The target is thioredoxin domain-containing protein 17 from Anoplura.

Target sequence: MITHHKVDGYENFLKLLGIIDCKGTVILYFCGSPNPVGLSWNPKCNRSGPIVHSVLKKNERKNFHFVHVGVGTYNEWNDPFCPFKTHKDIQLKHLPTIIYWRKPTRLCGTECCDQEKVNQMIENLP

Starting minibinder sequence: EKFKIKSEEDIEKLLKLLQELYEKASEIIEEEGIEDENEIWKIIKELVSEEKEKYDFDEEFAEFLISVVFNMIEDGYSDEYLKELLKKYREVKN

Here is the predicted structure of the unmutated complex.
């Protein structure tokens, strides 16, 4: 069963990651933070969301943690000191980004809108 | 004091505003050959800032409008979907 988490902001992300890191497979999905109606300021995030969730539904029997992370507003993301960009193991360069935590595998930007690439990542989880 | 969506008339006015912002931003982007997303965002922000002075939008609502127009430029939205977003914003913020 997939354990879904939703966090917004770097401090909340670090807190959650610290709790779940030792508990199995973790997939991180980074997006521009949603506005009150649930729409991200980043169009690629809005396009990728339905695709990612469709793949998760097809794989709902697999055991892993899926973490939807809001990285902040447009201005927070584009701040040169955005902590998601400087974190030694995350080092985000694009939104959206999907990371197989503690593995070199990630999908960046429009790759997260490619259902085959998202499928490949999730289906190959142990 | 600050603008809030209160009625269907407000929604219709905002729908027209979104279409105008989209058209103005698209014209500037095309005429200047702008491809960079940060420059696109800046153009939209400047156009919304002019409207913010007129309507007295708060920062959160102004950012919402910028985000909607940015998504309209990148992916296109139907008038019906834009209306749904505005109605949902009213429901969440009222």

Every structure and effect reported here comes from computational prediction rather than measurement.

## Design 1: positions 41 and 75

With the binder replacements W to Y at position 41 and D to Y at position 75, predicted binding is greatly reduced. The binder's W41 in helix 2 lies against target W41 and Y74, whereas tyrosine reaches only Y74. In helix 3, Y75 contacts target P43, N46 and R47 and hydrogen-bonds to the R47 backbone, but gives up the salt bridge to R47. Binder F64 also loses target N35. The new contacts apparently do not offset these losses.

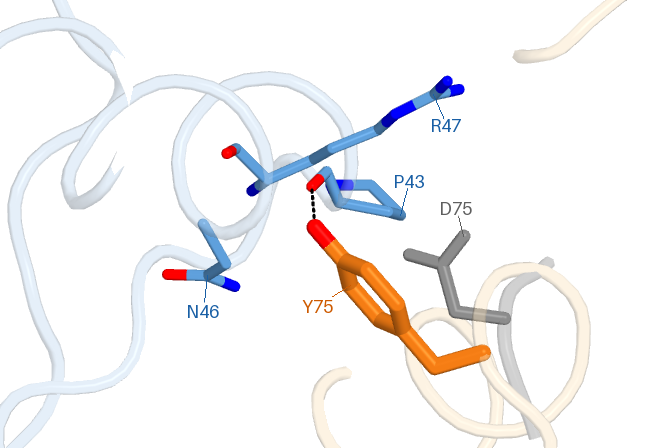
D to Y at position 75 beside target P43, N46 and R47, with the old side chain gray, the new one orange and target residues blue. Here and below, any dashes link polar atoms that lie close in one sampled model; only those that persist from model to model count as bonds in the text.

## Design 2: positions 37 and 67

Replacing E with P at position 37 and S with R at position 67 gives a much poorer predicted binder. In the parent sequence, E37 forms a salt bridge with target K44, and S67 sits against target W41. The variant cannot be placed reliably, so its contacts are unknown. Proline removes the charge and may distort helix 2, while arginine may be too long for a site occupied by serine.

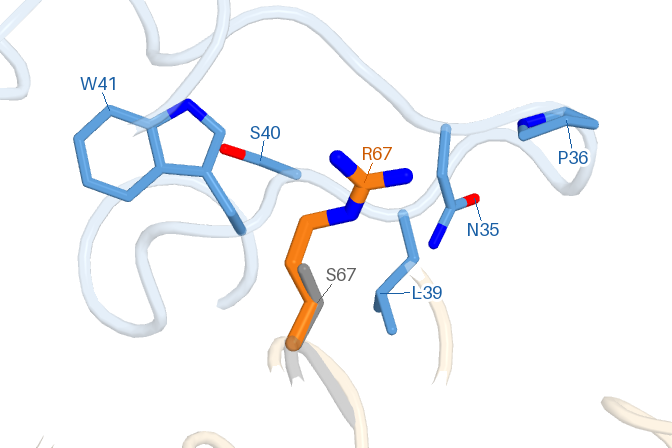
S to R at position 67, overlaid on the parent's pose, with target N35, P36, L39, S40 and W41.

## Design 3: positions 38, 41 and 74

This design combines N to M at position 38, W to K at position 41 and E to Y at position 74, and it ranks far lower. No dependable arrangement of the complex emerges. The replacements remove the N38 amide that hydrogen-bonds to target Y74, put a charge against target W41 and Y74, and add bulk beside target P43. Any of these could be responsible.

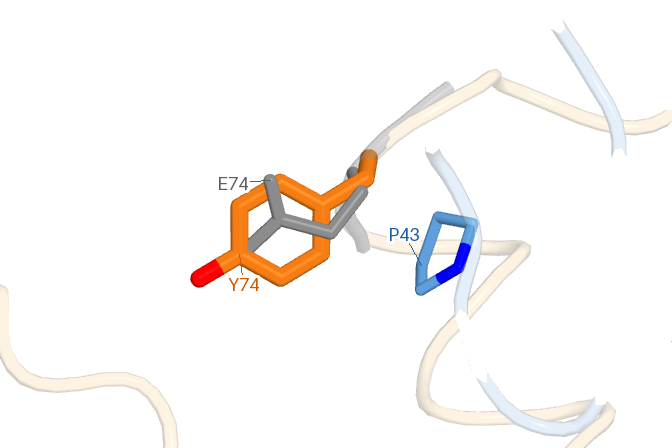
E to Y at position 74, overlaid on the parent's pose, with target P43.

## Design 4: positions 38, 67 and 74

The combination of N to H at position 38, S to V at position 67 and E to G at position 74 is predicted to bind better. H38 keeps the hydrogen bond to target Y74 and also rests its ring against that residue. V67 reaches target L39 as well as W41, a nonpolar patch that plausibly suits valine better than serine. G74 only grazes target P43, which glutamate contacted fully, and R47.

Elsewhere, binder F70 gains target W41, while F64 loses target N35 and Y89 loses target P36. The individual contributions cannot be separated, and all three replacements enter the parent sequence.

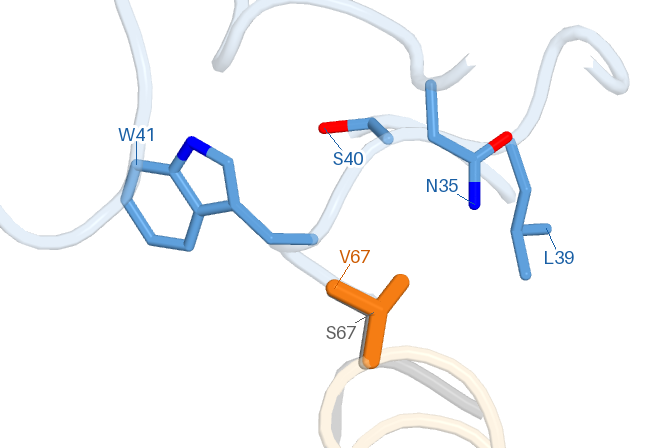
S to V at position 67, with target N35, L39, S40 and W41.

## Design 5: positions 72 and 75

Predicted binding is improved by M to A at position 72 together with D to N at position 75. Neither residue at position 72 contacts the target consistently. N75 trades the salt bridge for a hydrogen bond to target R47, and it also lies against target P43 and hydrogen-bonds to its backbone. Unlike aspartate, an amide can both donate and accept hydrogen bonds, which may explain the gain even though binder N71 loses target P43 and its bond to the S40 backbone. Both replacements are carried forward.

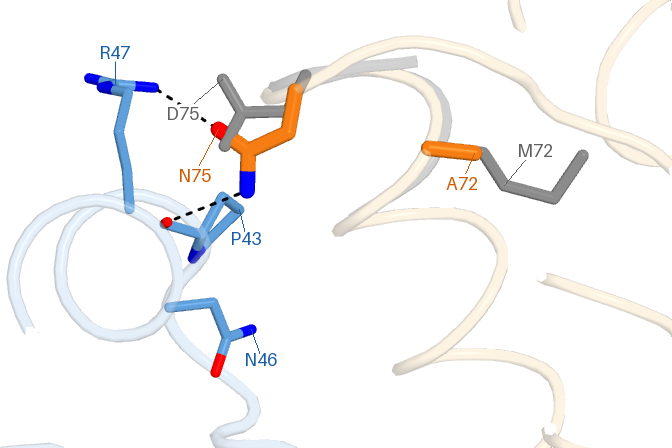
D to N at position 75 and M to A at position 72, with target P43, N46 and R47.

## Design 6: positions 41, 85 and 88

A design carrying W to M at position 41, L to V at position 85 and K to L at position 88 is predicted to bind much worse. Like tyrosine before it, M41 keeps target Y74 but loses target W41. In helix 4, V85 gives up leucine's marginal contact with target V37 and L39, while L88 still meets V37. Binder N71 also loses target L39. Thinner coverage of this nonpolar surface is a likely cause.

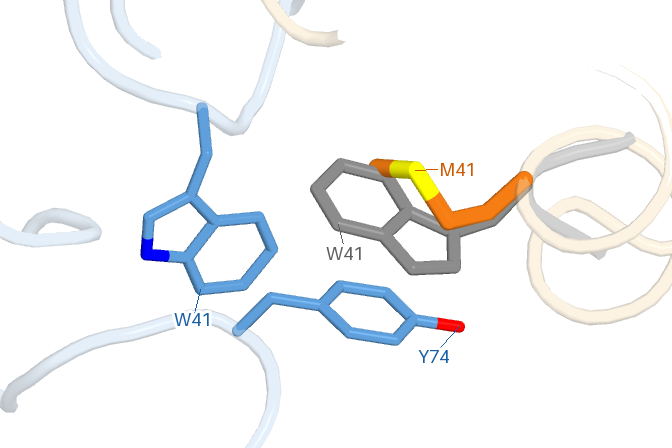
W to M at position 41, with target W41 and Y74.

## Design 7: positions 1 and 14

After E to Q at position 1 and L to I at position 14, predicted binding is essentially unchanged. Neither the binder's N-terminal residue nor position 14 in helix 1 has a steady target contact before or after, consistent with a tolerance for conservative changes away from the interface. The parent sequence is retained.

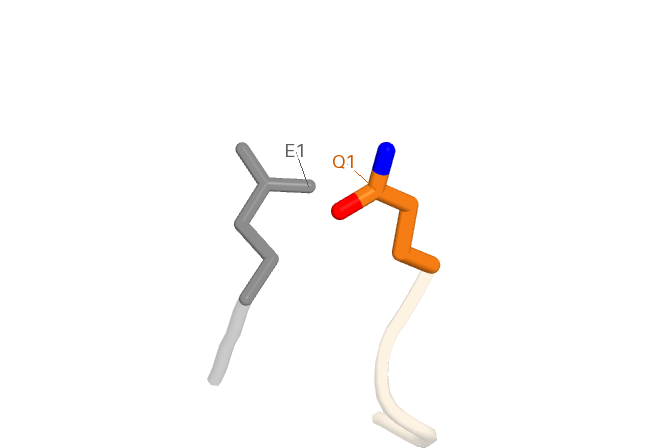
E to Q at position 1, with the old binder overlaid on the new pose and no target residue near enough to draw.

## Design 8: positions 60 and 64

Changing E to I at position 60 and F to D at position 64 yields a poorer predicted binder. I60 loses glutamate's faint contact with target P36. F64 covers target V37, whereas D64 only brushes N35, and a short, charged side chain is probably a poor substitute beside valine.

Other contacts shift as well. Binder N71 regains target P43 and the S40 backbone but loses L39, Y89 gains a hydrogen bond to target N35, and K93 loses target P36.

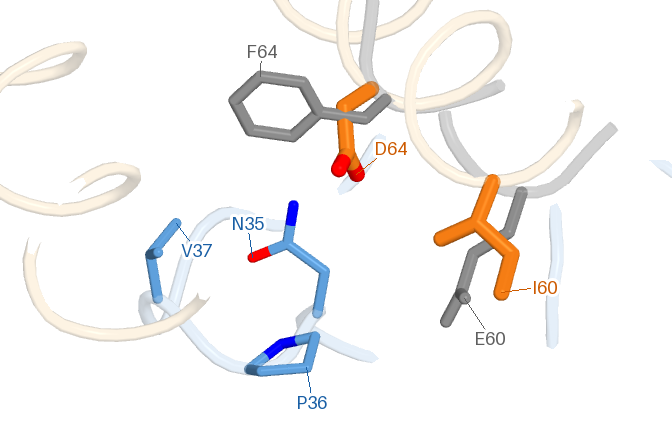
F to D at position 64 and E to I at position 60, with target N35, P36 and V37.

## Design 9: positions 75 and 88

Pairing N to F at position 75 with K to W at position 88 ranks far below the parent sequence. The modelled complex is too uncertain to assign contacts. Phenylalanine cannot make the hydrogen bonds that N75 forms with target P43 and R47, and tryptophan may crowd the site where K88 meets target V37.

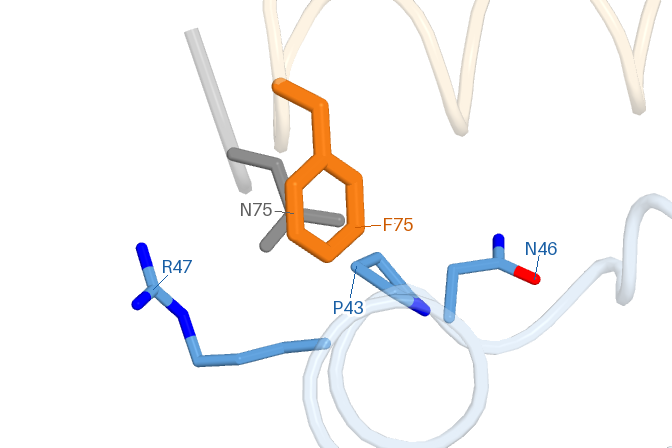
N to F at position 75, with target P43, N46 and R47.

## Design 10: positions 38, 82 and 93

The replacements H to D at position 38, L to V at position 82 and K to M at position 93 leave predicted binding about the same. D38 preserves the hydrogen bond to target Y74 without histidine's ring contact, which suggests that the ring is dispensable. M93 lies against target P36 as lysine does, so that contact seems not to need a charge. Position 82 remains clear of the target. None of the three is adopted.

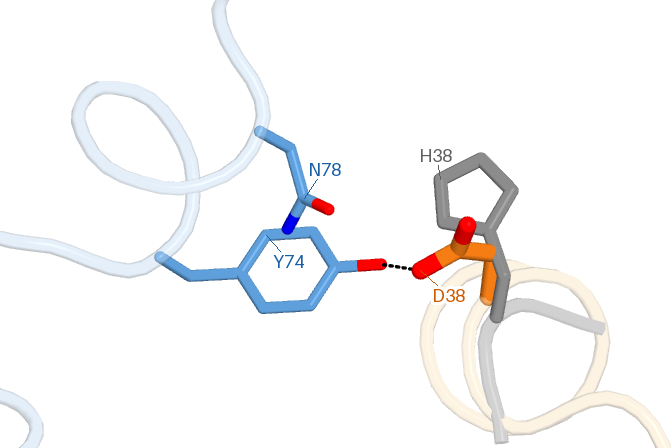
H to D at position 38, with target Y74 and N78.

## Design 11: positions 37 and 92

With E to K at position 37 and V to I at position 92, the design is predicted to bind far worse. Its position on the target is unresolved. Lysine replaces the salt bridge partner of target K44 with a like charge, making repulsion a plausible explanation. The added bulk at position 92, where valine contacts target P36, may also contribute.

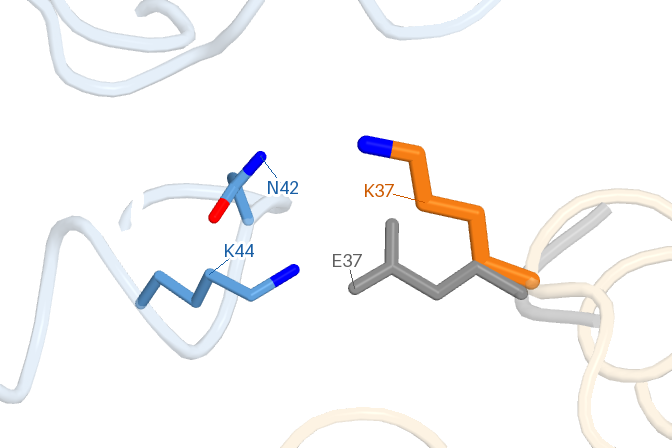
E to K at position 37, overlaid on the parent's pose, with target N42 and K44.

## Design 12: positions 70 and 89

Replacing F with V at position 70 and Y with W at position 89 produces a better predicted binder. The smaller V70 still contacts target P43, so an aromatic ring appears unnecessary there. W89 spans target P36 and V37, whereas tyrosine in the parent sequence reaches only V37. The broader indole ring may cover this nonpolar stretch of loop more fully, although its effect is not isolated. This design becomes the parent sequence.

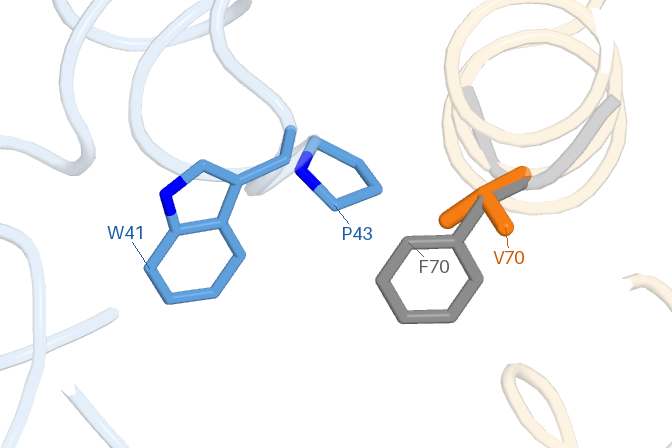
F to V at position 70, with target W41 and P43.

## Design 13: positions 37 and 41

Predicted binding is reduced when E to Q at position 37 accompanies W to L at position 41. The neutral Q37 loses the salt bridge to target K44 and makes only slight contact with P43. L41 retains target Y74 but not target W41. Tyrosine, methionine and leucine all lose this same contact, suggesting that it takes tryptophan's broad ring to reach both aromatic residues.

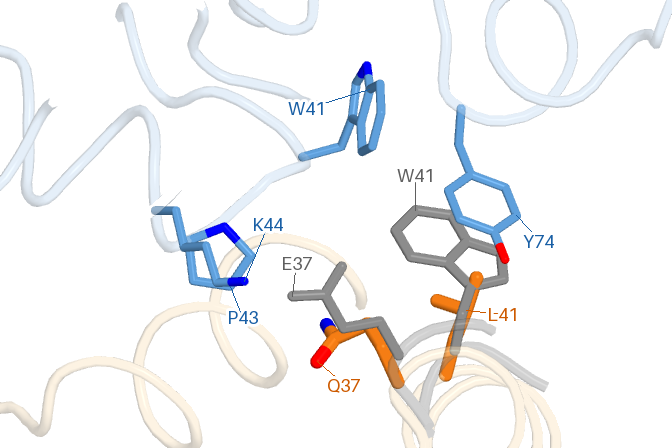
W to L at position 41 and E to Q at position 37, with target W41, P43, K44 and Y74.

## Design 14: positions 71 and 75

The design with N to I at position 71 and N to G at position 75 ranks much lower. I71 keeps target L39 but loses both contact and hydrogen bonding with N46. G75 gives up the bonds to target P43 and R47. Binder E60, L85 and W89 gain contacts with target P36, L39 and N35, respectively, but these apparently cannot replace the polar network of helix 3.

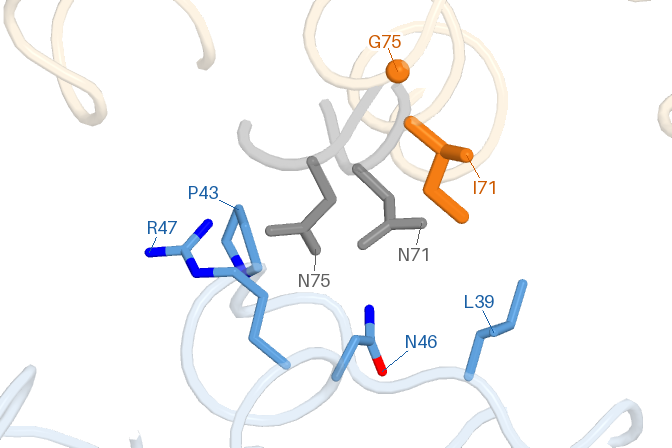
N to I at position 71 and N to G at position 75, with target L39, P43, N46 and R47.

## Design 15: positions 71 and 88

Together, N to V at position 71 and K to Q at position 88 make a far poorer predicted binder. Like isoleucine, V71 contacts target L39 but cannot hydrogen-bond to N46. Q88 stays against target V37 but lacks the bond that K88 makes to its backbone in the current parent sequence. Binder N75 adds contact with target R47, yet the lost hydrogen bonds probably matter more.

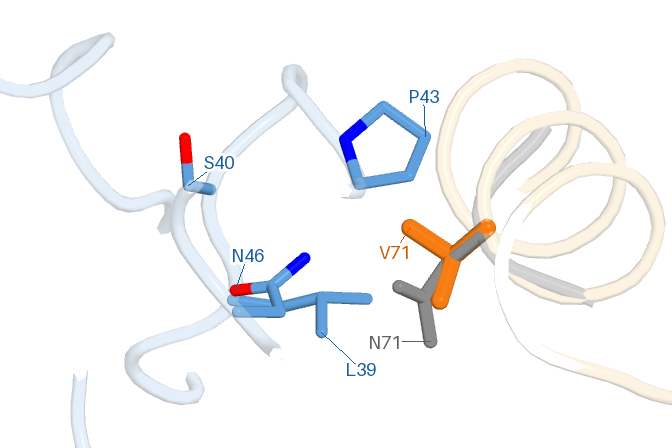
N to V at position 71, with target L39, S40, P43 and N46.

## Design 16: positions 74 and 88

Introducing G to V at position 74 and K to F at position 88 gives a design predicted to bind worse. V74 makes fuller contact with target P43 than glycine does. F88 remains against target V37, but its side chain cannot hydrogen-bond to the backbone. That loss may account for the decline, though a cost from the larger residue at position 74 cannot be excluded.

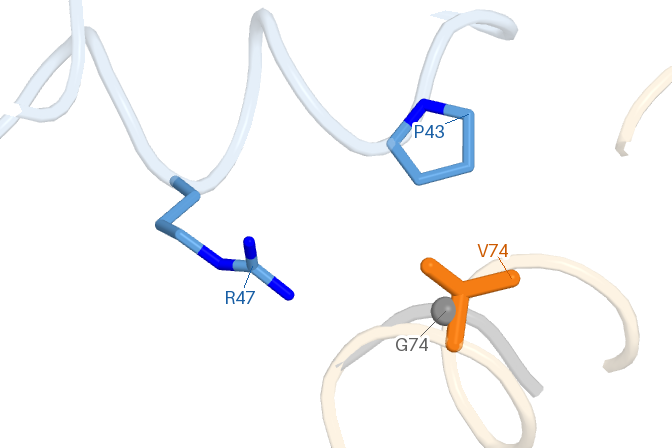
G to V at position 74, with target P43 and R47.

## Design 17: positions 32 and 75

With E to K at position 32 and N to D at position 75, the design ranks lower. Position 32 in helix 1 has no consistent target contact in either form. D75 restores the salt bridge to target R47 but loses P43 and the bond to its backbone, while binder N71 recovers target P43 and the S40 backbone. This mirrors design 5 and supports a preference for asparagine, although each comparison includes a second replacement.

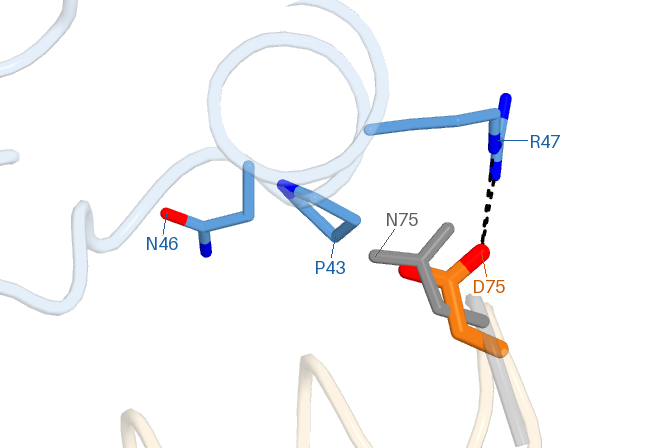
N to D at position 75, with target P43, N46 and R47.

## What the predictions favor

The best sequence overall is design 12, which accumulates the replacements from designs 4, 5 and 12. It has a confidently modelled interface and is predicted to bind far better than the starting minibinder.

Final sequence: EKFKIKSEEDIEKLLKLLQELYEKASEIIEEEGIEDEHEIWKIIKELVSEEKEKYDFDEEFAEFLIVVVVNAIGNGYSDEYLKELLKKWREVKN

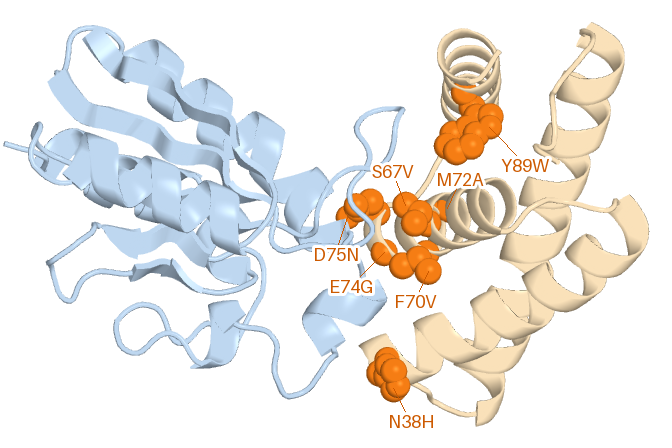
The final complex, with the target pale blue, the binder pale orange and side chains that differ from the start shown as orange spheres.

Because the replacements are made in groups, preferences at single positions are inferences. In binder helix 2, the predictions favor a negative charge at position 37 for target K44, tryptophan at position 41 to span target W41 and Y74, and a hydrogen-bonding residue at position 38 for Y74.

In helix 3, they favor nonpolar side chains against nonpolar partners: F64 at target V37, V67 at target L39 and W41, and V70 at target P43. Glycine suffices at position 74. Positions 71 and 75 call for asparagines, the first bonding to target N46 and the second to R47 and the P43 backbone.

In helix 4, W89, V92 and lysine or methionine at position 93 cover the target's P36–V37 loop, and K88 bonds to the V37 backbone.

The predictions argue against removing the charge at position 37, shrinking the tryptophan at position 41, placing charges at positions 64 or 67, and exchanging N71, N75 or K88 for nonpolar residues. Added contact does not appear to compensate for losing these charge pairings and hydrogen bonds.